The target is a DNA-binding helix-turn-helix protein from Leptospira, or possibly one domain of it.

Target sequence: MSELKTILKIIERRRSEIASELNDRDLLIQFIRSFVDLKRGNAADLARECKLPTSTISRIVTRTGAQPSLETILDVTEAVIKLQKMQ

Starting antibody Fv, numbered sequentially along each chain: VH: EVQLVESGGGLVQPGGSLRLSCAASGLTIRLNTMSWVRQAPGKGLEWVSVFLGVLGTYNADSVKGRFTISRDNSKNTLYLQMNSLRAEDTAVYYCARNYYRNAMDVWGQGTTVTVSS VL: DIQMTQSPSSLSASVGDRVTITCRASQSIYNDLNWYQQKPGKAPKLLIYAASSLQSGVPSRFSGSGSGTDFTLTISSLQPEDFAIYYCQEAYSGARQQTFGPGTKVDIK

Predicted complex (target, then binder):
């Protein structure tokens, strides 16, 4: 495969991943919100599990201020799943 | 430069079927969340259906079991298959892209469906 | 399901007037509220997303505010081209369930 063909495939794959991130972020945040809104104290538990400030959890849920990376959103999502299994 | 063009509307009797098409240019259907939204004469906007990529498709309750959203990525075209049509389905049907914050930032011009005896 | 209301259902105003339109959600939707303009025979056009963010190409006389359940679209100085129907849309439920408000018609006086 020519170098140019390889580079073009990388561009297409990265374009696809970037495009899907918008919808993925929306759905992940909805999932996190459902947990936080379910019970008082869930935001604090989530912050503790993620080793993040509660202000970061608040920014995710409210979608205000500086937006965390997708990686951070994934970490928080995994923490929600873990905490749900403990309940 | 980004354009969505609907087609396939027309007059159909109750119980009939139609398939709407939405041809895209300047955006790639495969890479985008796409919705159908309808508007009955003199009425407001009503979301109908969404294609959410690998996560699948979702329909409003009013059309669930009767309408099917689909796409053909090789033709860069979105579809809405409408079966068991009712008079209440009479509307202008728009296709739209859901973008940042689920906002619909690109819309087609609409195609008119009339369901009448 | 989230229910959306708008008030007023219609209003008449003169060019140059300040116009305010209200949208209310049946539960808190944070700032997940978008605004659209629709002129007769045309598709809707996005004006505001995330309650207060102005869409590219939209004149600065349009602004949005609010959070939680109550939201406002303001046109600071109404222009002839602003006579249209305005719809809000909740974006809290995400792409899998979407709800528009019933619309507010702005007519020339």
């Amino acid at each position: 495969m020519s170098e140019l063909k390889t580079i073009l495939k990388i561009i297409e794959r990265r374009r696809s991943e970037i495009a899907s991130e918008l919808n993925d972020r929306d759905l992940l945040i909805q999932f996190i919100r459902s947990f936080v809104d379910l019970k008082r104290g869930n935001a604090a538990d989530l912050a503790r599990e993620c080793k993040l400030p509660t202000s970061t959890i608040s920014r995710i849920v409210t979608r205000t201020g500086a937006q965390p990376s997708l990686e951070t959103i994934l970490d928080v999502t995994e923490a929600v799943i873990k905490l749900q299994k403990m309940q | 430069e980004v354009q969505l063009v609907e087609s396939g509307g027309g007059l159909v009797q109750p119980g009939g079927s139609l398939r709407l098409s939405c041809a895209a240019s300047g955006l790639t259907i495969r890479l985008n969340t796409m919705s159908w939204v309808r508007q009955a004469p003199g009425k407001g906007l009503e979301w109908v259906s969404v294609f959410l990529g690998v996560l699948g498709t979702y329909n409003a309750d009013s059309v669930k079991g009767r309408f099917t959203i689909s796409r053909d990525n090789s033709k860069n075209t979105l579809y809405l298959q409408m079966n068991s049509l009712r008079a209440e389905d009479t509307a202008v049907y728009y296709c739209a892209r859901n973008y940042y914050r689920n906002a619909m930032d690109v819309w087609g011009q609409g195609t008119t469906v009339t369901v009448s005896s | 399901d989230i229910q959306m209301t708008q008030s007023p259902s219609s209003l008449s105003a003169s060019v140059g007037d300040r116009v305010t339109i209200t949208c209310r959600a049946s539960q808190s939707i944070y700032n997940d509220l978008n605004w659209y303009q629709q002129k007769p025979g045309k598709a809707p056009k996005l004006l505001i997303y995330a309650a207060s963010s102005l869409q590219s190409g939209v004149p600065s006389r349009f602004s949005g505010s609010g959070s939680g359940t109550d939201f406002t679209l303001t046109i600071s100085s109404l222009q002839p081209e602003d006579f249209a129907i305005y719809y809000c849309q909740e974006a809290y439920s995400g792409a899998r369930q979407q709800t528009f408000g019933p619309g507010t018609k702005v007519d020339i006086k």

All structures here are predictions, and every verdict on binding is computed from their interfaces rather than measured.

Problem: Heavy Y100, in CDR-H3, grazes target L22, and light R96, in CDR-L3, rests against target L27. What do heavy Y100W and light R96H do together?

Solution: The variant underperforms the starting design in silico and is dropped. The larger tryptophan packs against L22, but the histidine finds no lasting contact, and light Y92 loses its backbone hydrogen bond to target Q30. The losses in CDR-L3 probably outweigh the added packing.

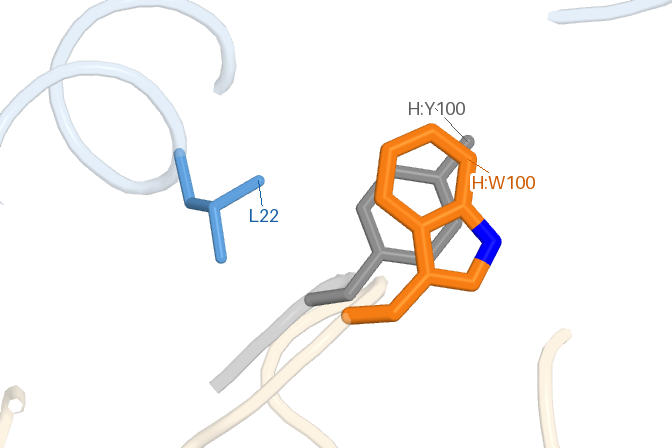
Heavy Y100W beside target L22, with the old side chain gray, the new one orange and target residues blue. Each close-up shows one of several predicted models, with close polar atoms joined by dashes; the text counts only contacts that most of the models share.

Problem: Heavy N98, in CDR-H3, has no stable contact with the target, while light A95, in CDR-L3, just brushes target N23. What follows from heavy N98A and light A95P?

Solution: The modelled interaction gets much stronger, and this becomes the working design. Heavy A98 still stays off the target, but the proline packs against target N23 and L27. Three links appear elsewhere: heavy R30 forms a salt bridge with target E12, heavy T33 hydrogen-bonds to N23, and heavy N102 to target D26. Proline may stiffen its loop in a shape that seats both chains, though the alanine could contribute indirectly.

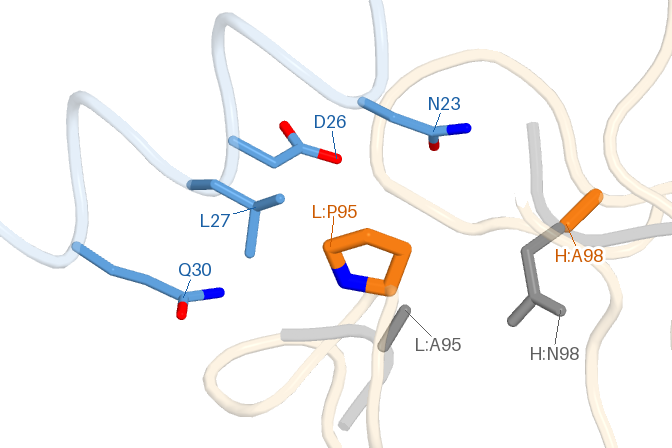
Light A95P and heavy N98A, with target N23, D26, L27 and Q30.

Problem: Heavy T33, in CDR-H1, hydrogen-bonds to target N23. Light Y92, in CDR-L3, lies against target R33 and bonds through its backbone to target Q30. How does the design take heavy T33D with light Y92D?

Solution: It is predicted to bind far worse, so both swaps are discarded. The antibody adopts a different pose, with heavy D33 hydrogen-bonding to target Q30 and S34, and light D92 pairing with target R40. The new charges find partners, but apparently at the expense of the earlier fit.

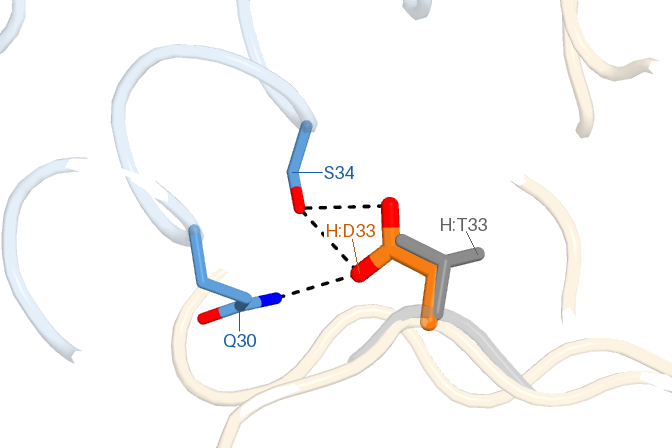
Heavy T33D with target Q30 and S34, the two designs superimposed.

Problem: Heavy L31, in CDR-H1, packs against target R15 and A19, and heavy L55, in CDR-H2, skims target D24 and L27. Where do heavy L31Q and heavy L55M lead?

Solution: This variant comes out far behind in the prediction, and the working design stands. The methionine packs against L27, while the glutamine keeps R15 but lets go of A19. A flexible, polar side chain may cover this stretch of helix poorly, although such modest contact changes hardly explain so large a drop.

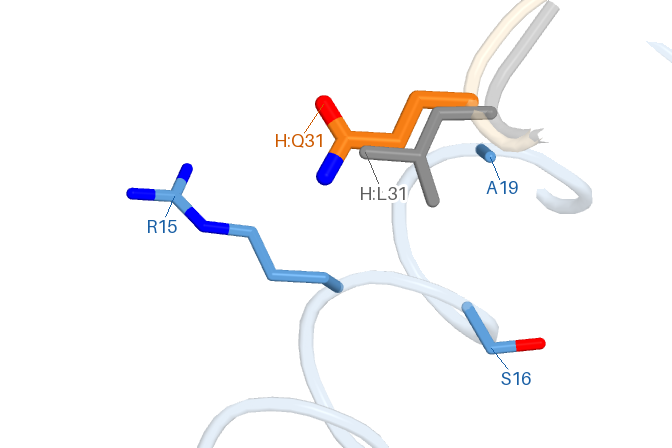
Heavy L31Q with target R15, S16 and A19.

Problem: Heavy R101, in CDR-H3, packs against target R63, close to the like charges of that residue and target R33. Light Y30, in CDR-L1, lies against target R33, V61 and T62 and hydrogen-bonds to target D37. What happens with heavy R101F and light Y30F?

Solution: The pair is predicted to weaken binding sharply and is set aside. No reliable pose emerges, so new contacts cannot be read. Phenylalanine lacks the hydroxyl that tyrosine can offer D37, and losing it, or the arginine's packing, may cost more than any relief from charge repulsion.

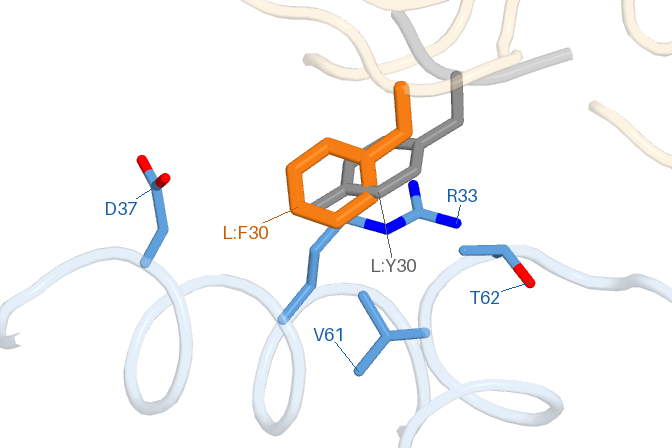
Light Y30F with target R33, D37, V61 and T62.

Problem: Near light Y30 and its bond to target D37, light D32 forms a salt bridge with target R33. What is the effect of light Y30M with light D32Q?

Solution: The modelled interaction gets much weaker, and neither swap stays. The antibody's placement becomes uncertain. Methionine offers neither ring nor hydroxyl, and glutamine has no charge to pair with R33, so CDR-L1 plausibly loses two anchors at once.

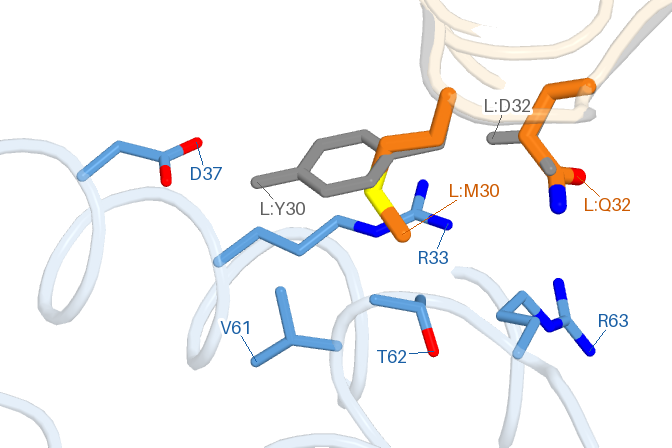
Light Y30M and D32Q superimposed on the working design, with target R33, D37, V61, T62 and R63.

Problem: Light P95 packs against target N23 and L27, and light R96 against L27. How do light P95A and light R96Y compare?

Solution: They underperform heavily in silico and are not kept. The tyrosine maintains the packing on L27, but the alanine only grazes N23 and L27. The hydrogen bonds from heavy T33 to N23 and heavy N102 to target D26 vanish. Both arrived with the proline, which suggests that it helps position the heavy chain.

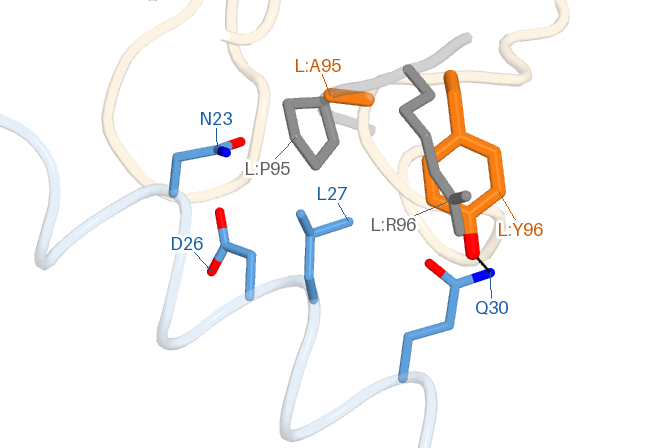
Light P95A and R96Y with target N23, D26, L27 and Q30.

Problem: Heavy R30, in CDR-H1, has a salt bridge to target E12 and a hydrogen bond to target S16. Light Y30 holds target R33, D37, V61 and T62. What comes of heavy R30M with light Y30F?

Solution: Predicted binding is far worse, and the working design is unchanged. There is no trustworthy pose to inspect. Both swaps remove polar groups, but light Y30F has now accompanied two steep drops with different partners, casting suspicion on the missing hydroxyl.

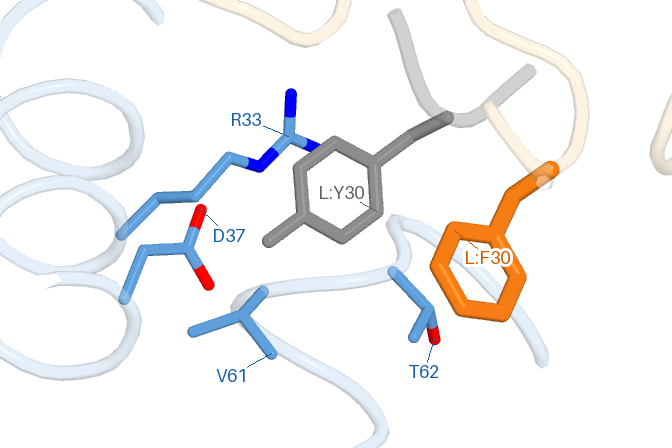
Light Y30F shown against target R33, D37, V61 and T62.

Problem: Next to light Y30, which bonds to target D37, light N31 lightly touches target T62, R63 and T64. What if the swaps are light Y30R and light N31Q?

Solution: The variant falls far behind in the prediction and is rejected. Its pose is unresolved. Arginine could in principle pair with D37, but it would bring positive charge near target R33 and R63 and give up the ring's packing. The longer glutamine may also fit poorly.

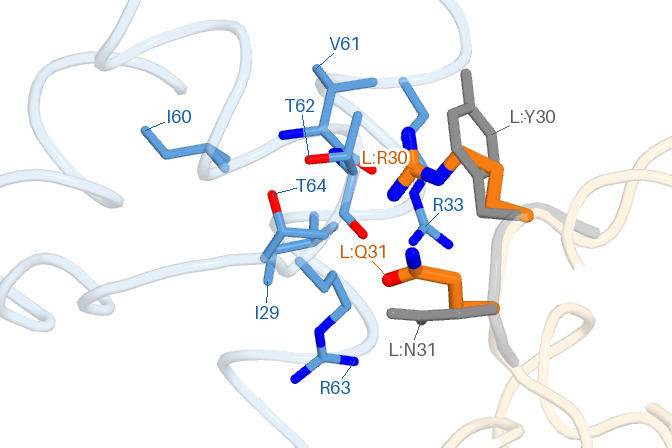
Light Y30R and N31Q superimposed on the working design, with target residues including R33, V61, T62, R63 and T64.

Problem: Heavy Y99, in CDR-H3, packs against target L22, and light P95 against target N23 and L27. How do heavy Y99F and light P95F fare?

Solution: They are predicted to weaken binding greatly, so neither carries forward. The pose shifts: heavy F99 moves to N23, heavy Y100 takes up L22, and light F95 meets target Q30, F31 and S34. Heavy R30, L31 and T33 lose their holds on target E12, R15 and N23. The bulky ring at light 95 may push the antibody out of register.

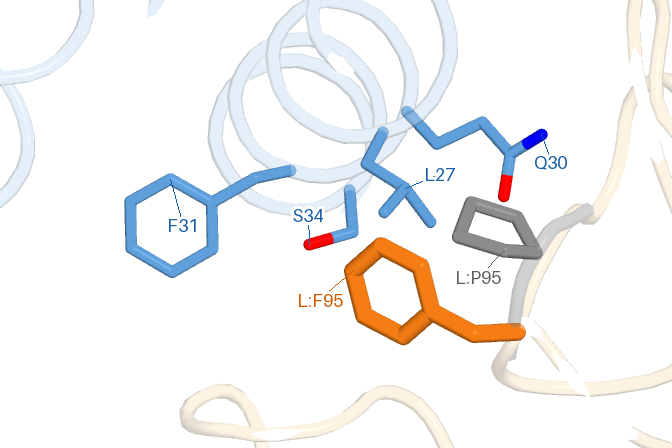
Light P95F with target L27, Q30, F31 and S34, the two designs superimposed.

Problem: Heavy L55 makes only glancing contact with target D24 and L27, while light P95 sits against target N23 and L27. What do heavy L55I and light P95A bring?

Solution: The modelled interaction weakens sharply, and the swaps are abandoned. The prediction cannot place the antibody with confidence. Since isoleucine is a conservative change at a marginal contact, losing the proline is the likelier cause, though that is not isolated here.

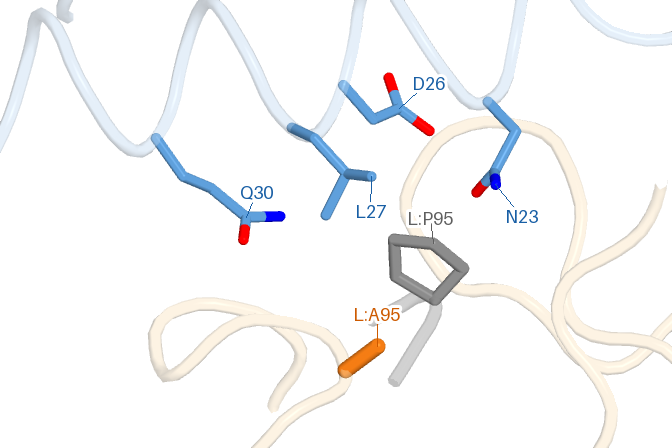
Light P95A with target N23, D26, L27 and Q30.

Problem: Heavy R30 bonds to target E12 and S16, and light S93, in CDR-L3, hardly reaches target Q30. What is the result of heavy R30T with light S93Y?

Solution: The variant comes out about level in the prediction, and the working design is retained. The threonine has no lasting contact, heavy L31 loses its packing on target R15, and the tyrosine merely brushes Q30. Unless the tyrosine compensates in some unseen way, the salt bridge is dispensable, which points further toward light Y30F in the earlier pairing with heavy R30M.

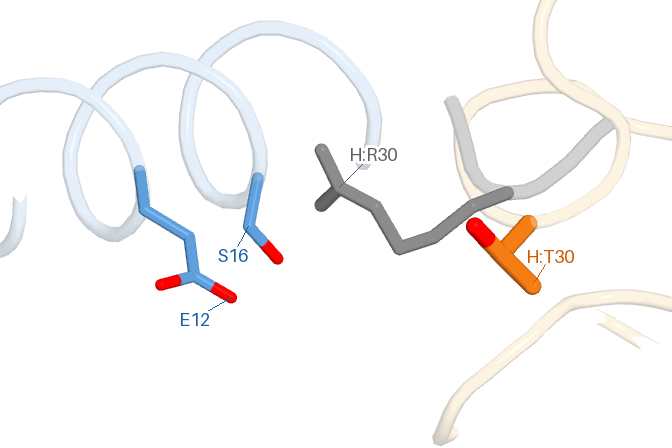
Heavy R30T with target E12 and S16.

Problem: Light N31 skirts target T62, R63 and T64, and light P95 packs against target N23 and L27. What happens under light N31S and light P95A?

Solution: This variant is predicted to bind much worse and goes no further. It yields no dependable pose. The shorter serine may matter, but three different partners have now accompanied P95A in large drops, supporting a role for the proline's rigid ring.

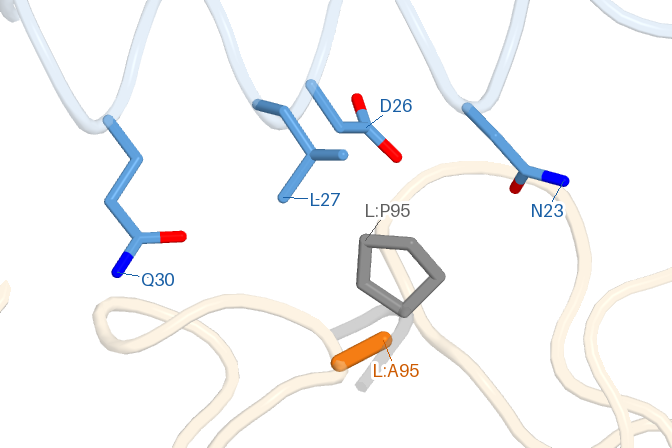
Light P95A shown against target N23, D26, L27 and Q30.

Problem: Light Y30 lies against target R33, V61 and T62 and bonds to target D37, whereas light S93 only grazes target Q30. How about light Y30E with light S93I?

Solution: The pair underperforms by a wide margin in silico and is dropped. Again the pose is uncertain. Glutamate would replace a hydrogen-bond donor with a negative charge beside D37, and it has no ring to pack. That seems the likelier problem, since light 93 has already accepted a bulky residue.

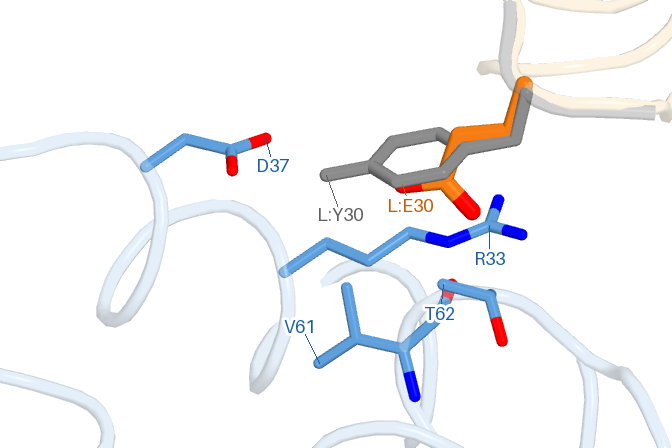
Light Y30E superimposed on the working design, with target R33, D37, V61 and T62.

Problem: Heavy L31 rests against target R15 and A19, and light S93 sits at the fringe of target Q30. What do heavy L31Y and light S93L do?

Solution: The variant outperforms the working design in silico and replaces it. The tyrosine packs along target E12, R15 and S16 and hydrogen-bonds to E12, while the leucine still only brushes Q30. A broad ring with a polar tip appears to suit this helix, making the tyrosine the more plausible contributor, though the swaps are not tested apart.

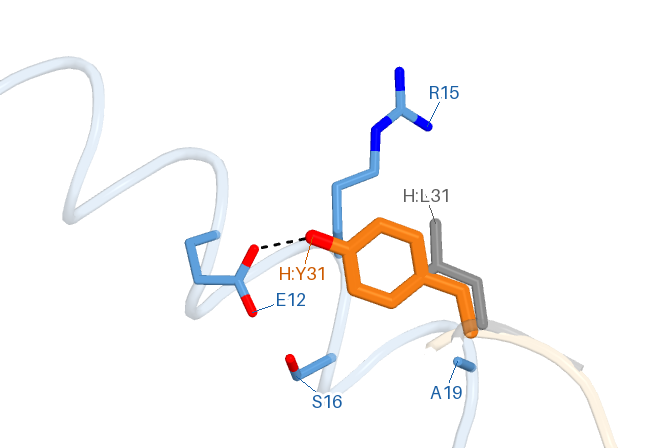
Heavy L31Y with target E12, R15, S16 and A19.

Problem: Light Y92 makes a backbone hydrogen bond to target Q30, and light P95 packs against target N23 and L27. Where do light Y92D and light P95H leave the design?

Solution: They are predicted to weaken binding and are not adopted. The aspartate forms a salt bridge with target R33, but the histidine makes no lasting contact and the pose shifts. Heavy L55 and Y100 gain packing on target L27 and L22, while heavy N102 loses target D26 and light R96 loses L27. The new contacts apparently cannot make up for a disturbed CDR-L3.

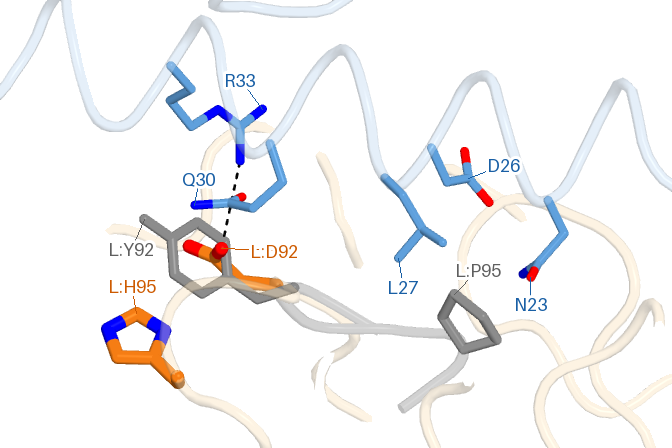
Light Y92D and P95H with target N23, D26, L27, Q30 and R33.

The best design overall carries heavy L31Y and N98A with light S93L and A95P. It is predicted to bind far better than the start, with a confidently modelled interface.

Final sequence: VH: EVQLVESGGGLVQPGGSLRLSCAASGLTIRYNTMSWVRQAPGKGLEWVSVFLGVLGTYNADSVKGRFTISRDNSKNTLYLQMNSLRAEDTAVYYCARAYYRNAMDVWGQGTTVTVSS VL: DIQMTQSPSSLSASVGDRVTITCRASQSIYNDLNWYQQKPGKAPKLLIYAASSLQSGVPSRFSGSGSGTDFTLTISSLQPEDFAIYYCQEAYLGPRQQTFGPGTKVDIK

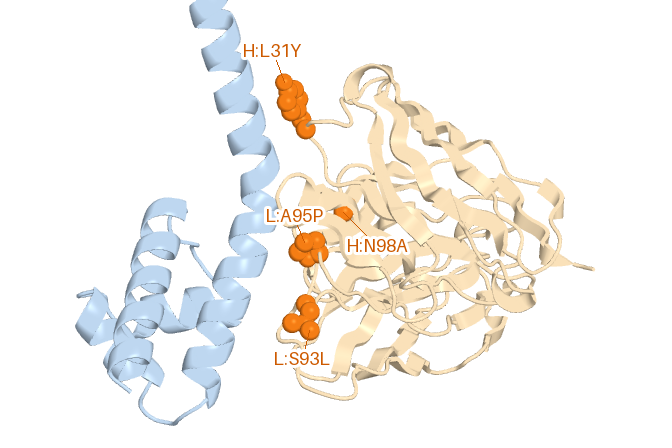
The final complex, with the target pale blue, the binder pale orange and side chains that differ from the start as orange spheres.

For this target, the predictions favor a binder that holds three patches, although paired swaps leave each residue's share uncertain. At target R33, D37, V61 and T62, they favor tyrosine at light 30, whose ring packs while its hydroxyl can bond to D37. Beside it, an acidic light D32 pairs with R33, light N31 bonds to the backbone of target R63, and heavy R101 packs against R63 despite the like charge.

Across target L22 to Q30, they favor a compact, rigid proline at light 95 against N23 and L27, with light R96 also on L27 and the backbones of light Y92 and G94 bonded to Q30. Small polar side chains at heavy T33 and N102 reach N23 and D26, and the ring of heavy Y99 covers L22. At target E12, R15 and S16, they favor tyrosine at heavy 31, while the heavy R30 salt bridge appears optional. Light 93 tolerates larger side chains.

The predictions argue against replacing light Y30 or P95, since every variant that does so falls behind. They also caution against aspartate at heavy 33 or light 92, where new polar contacts come with a displaced pose and weaker modelled binding.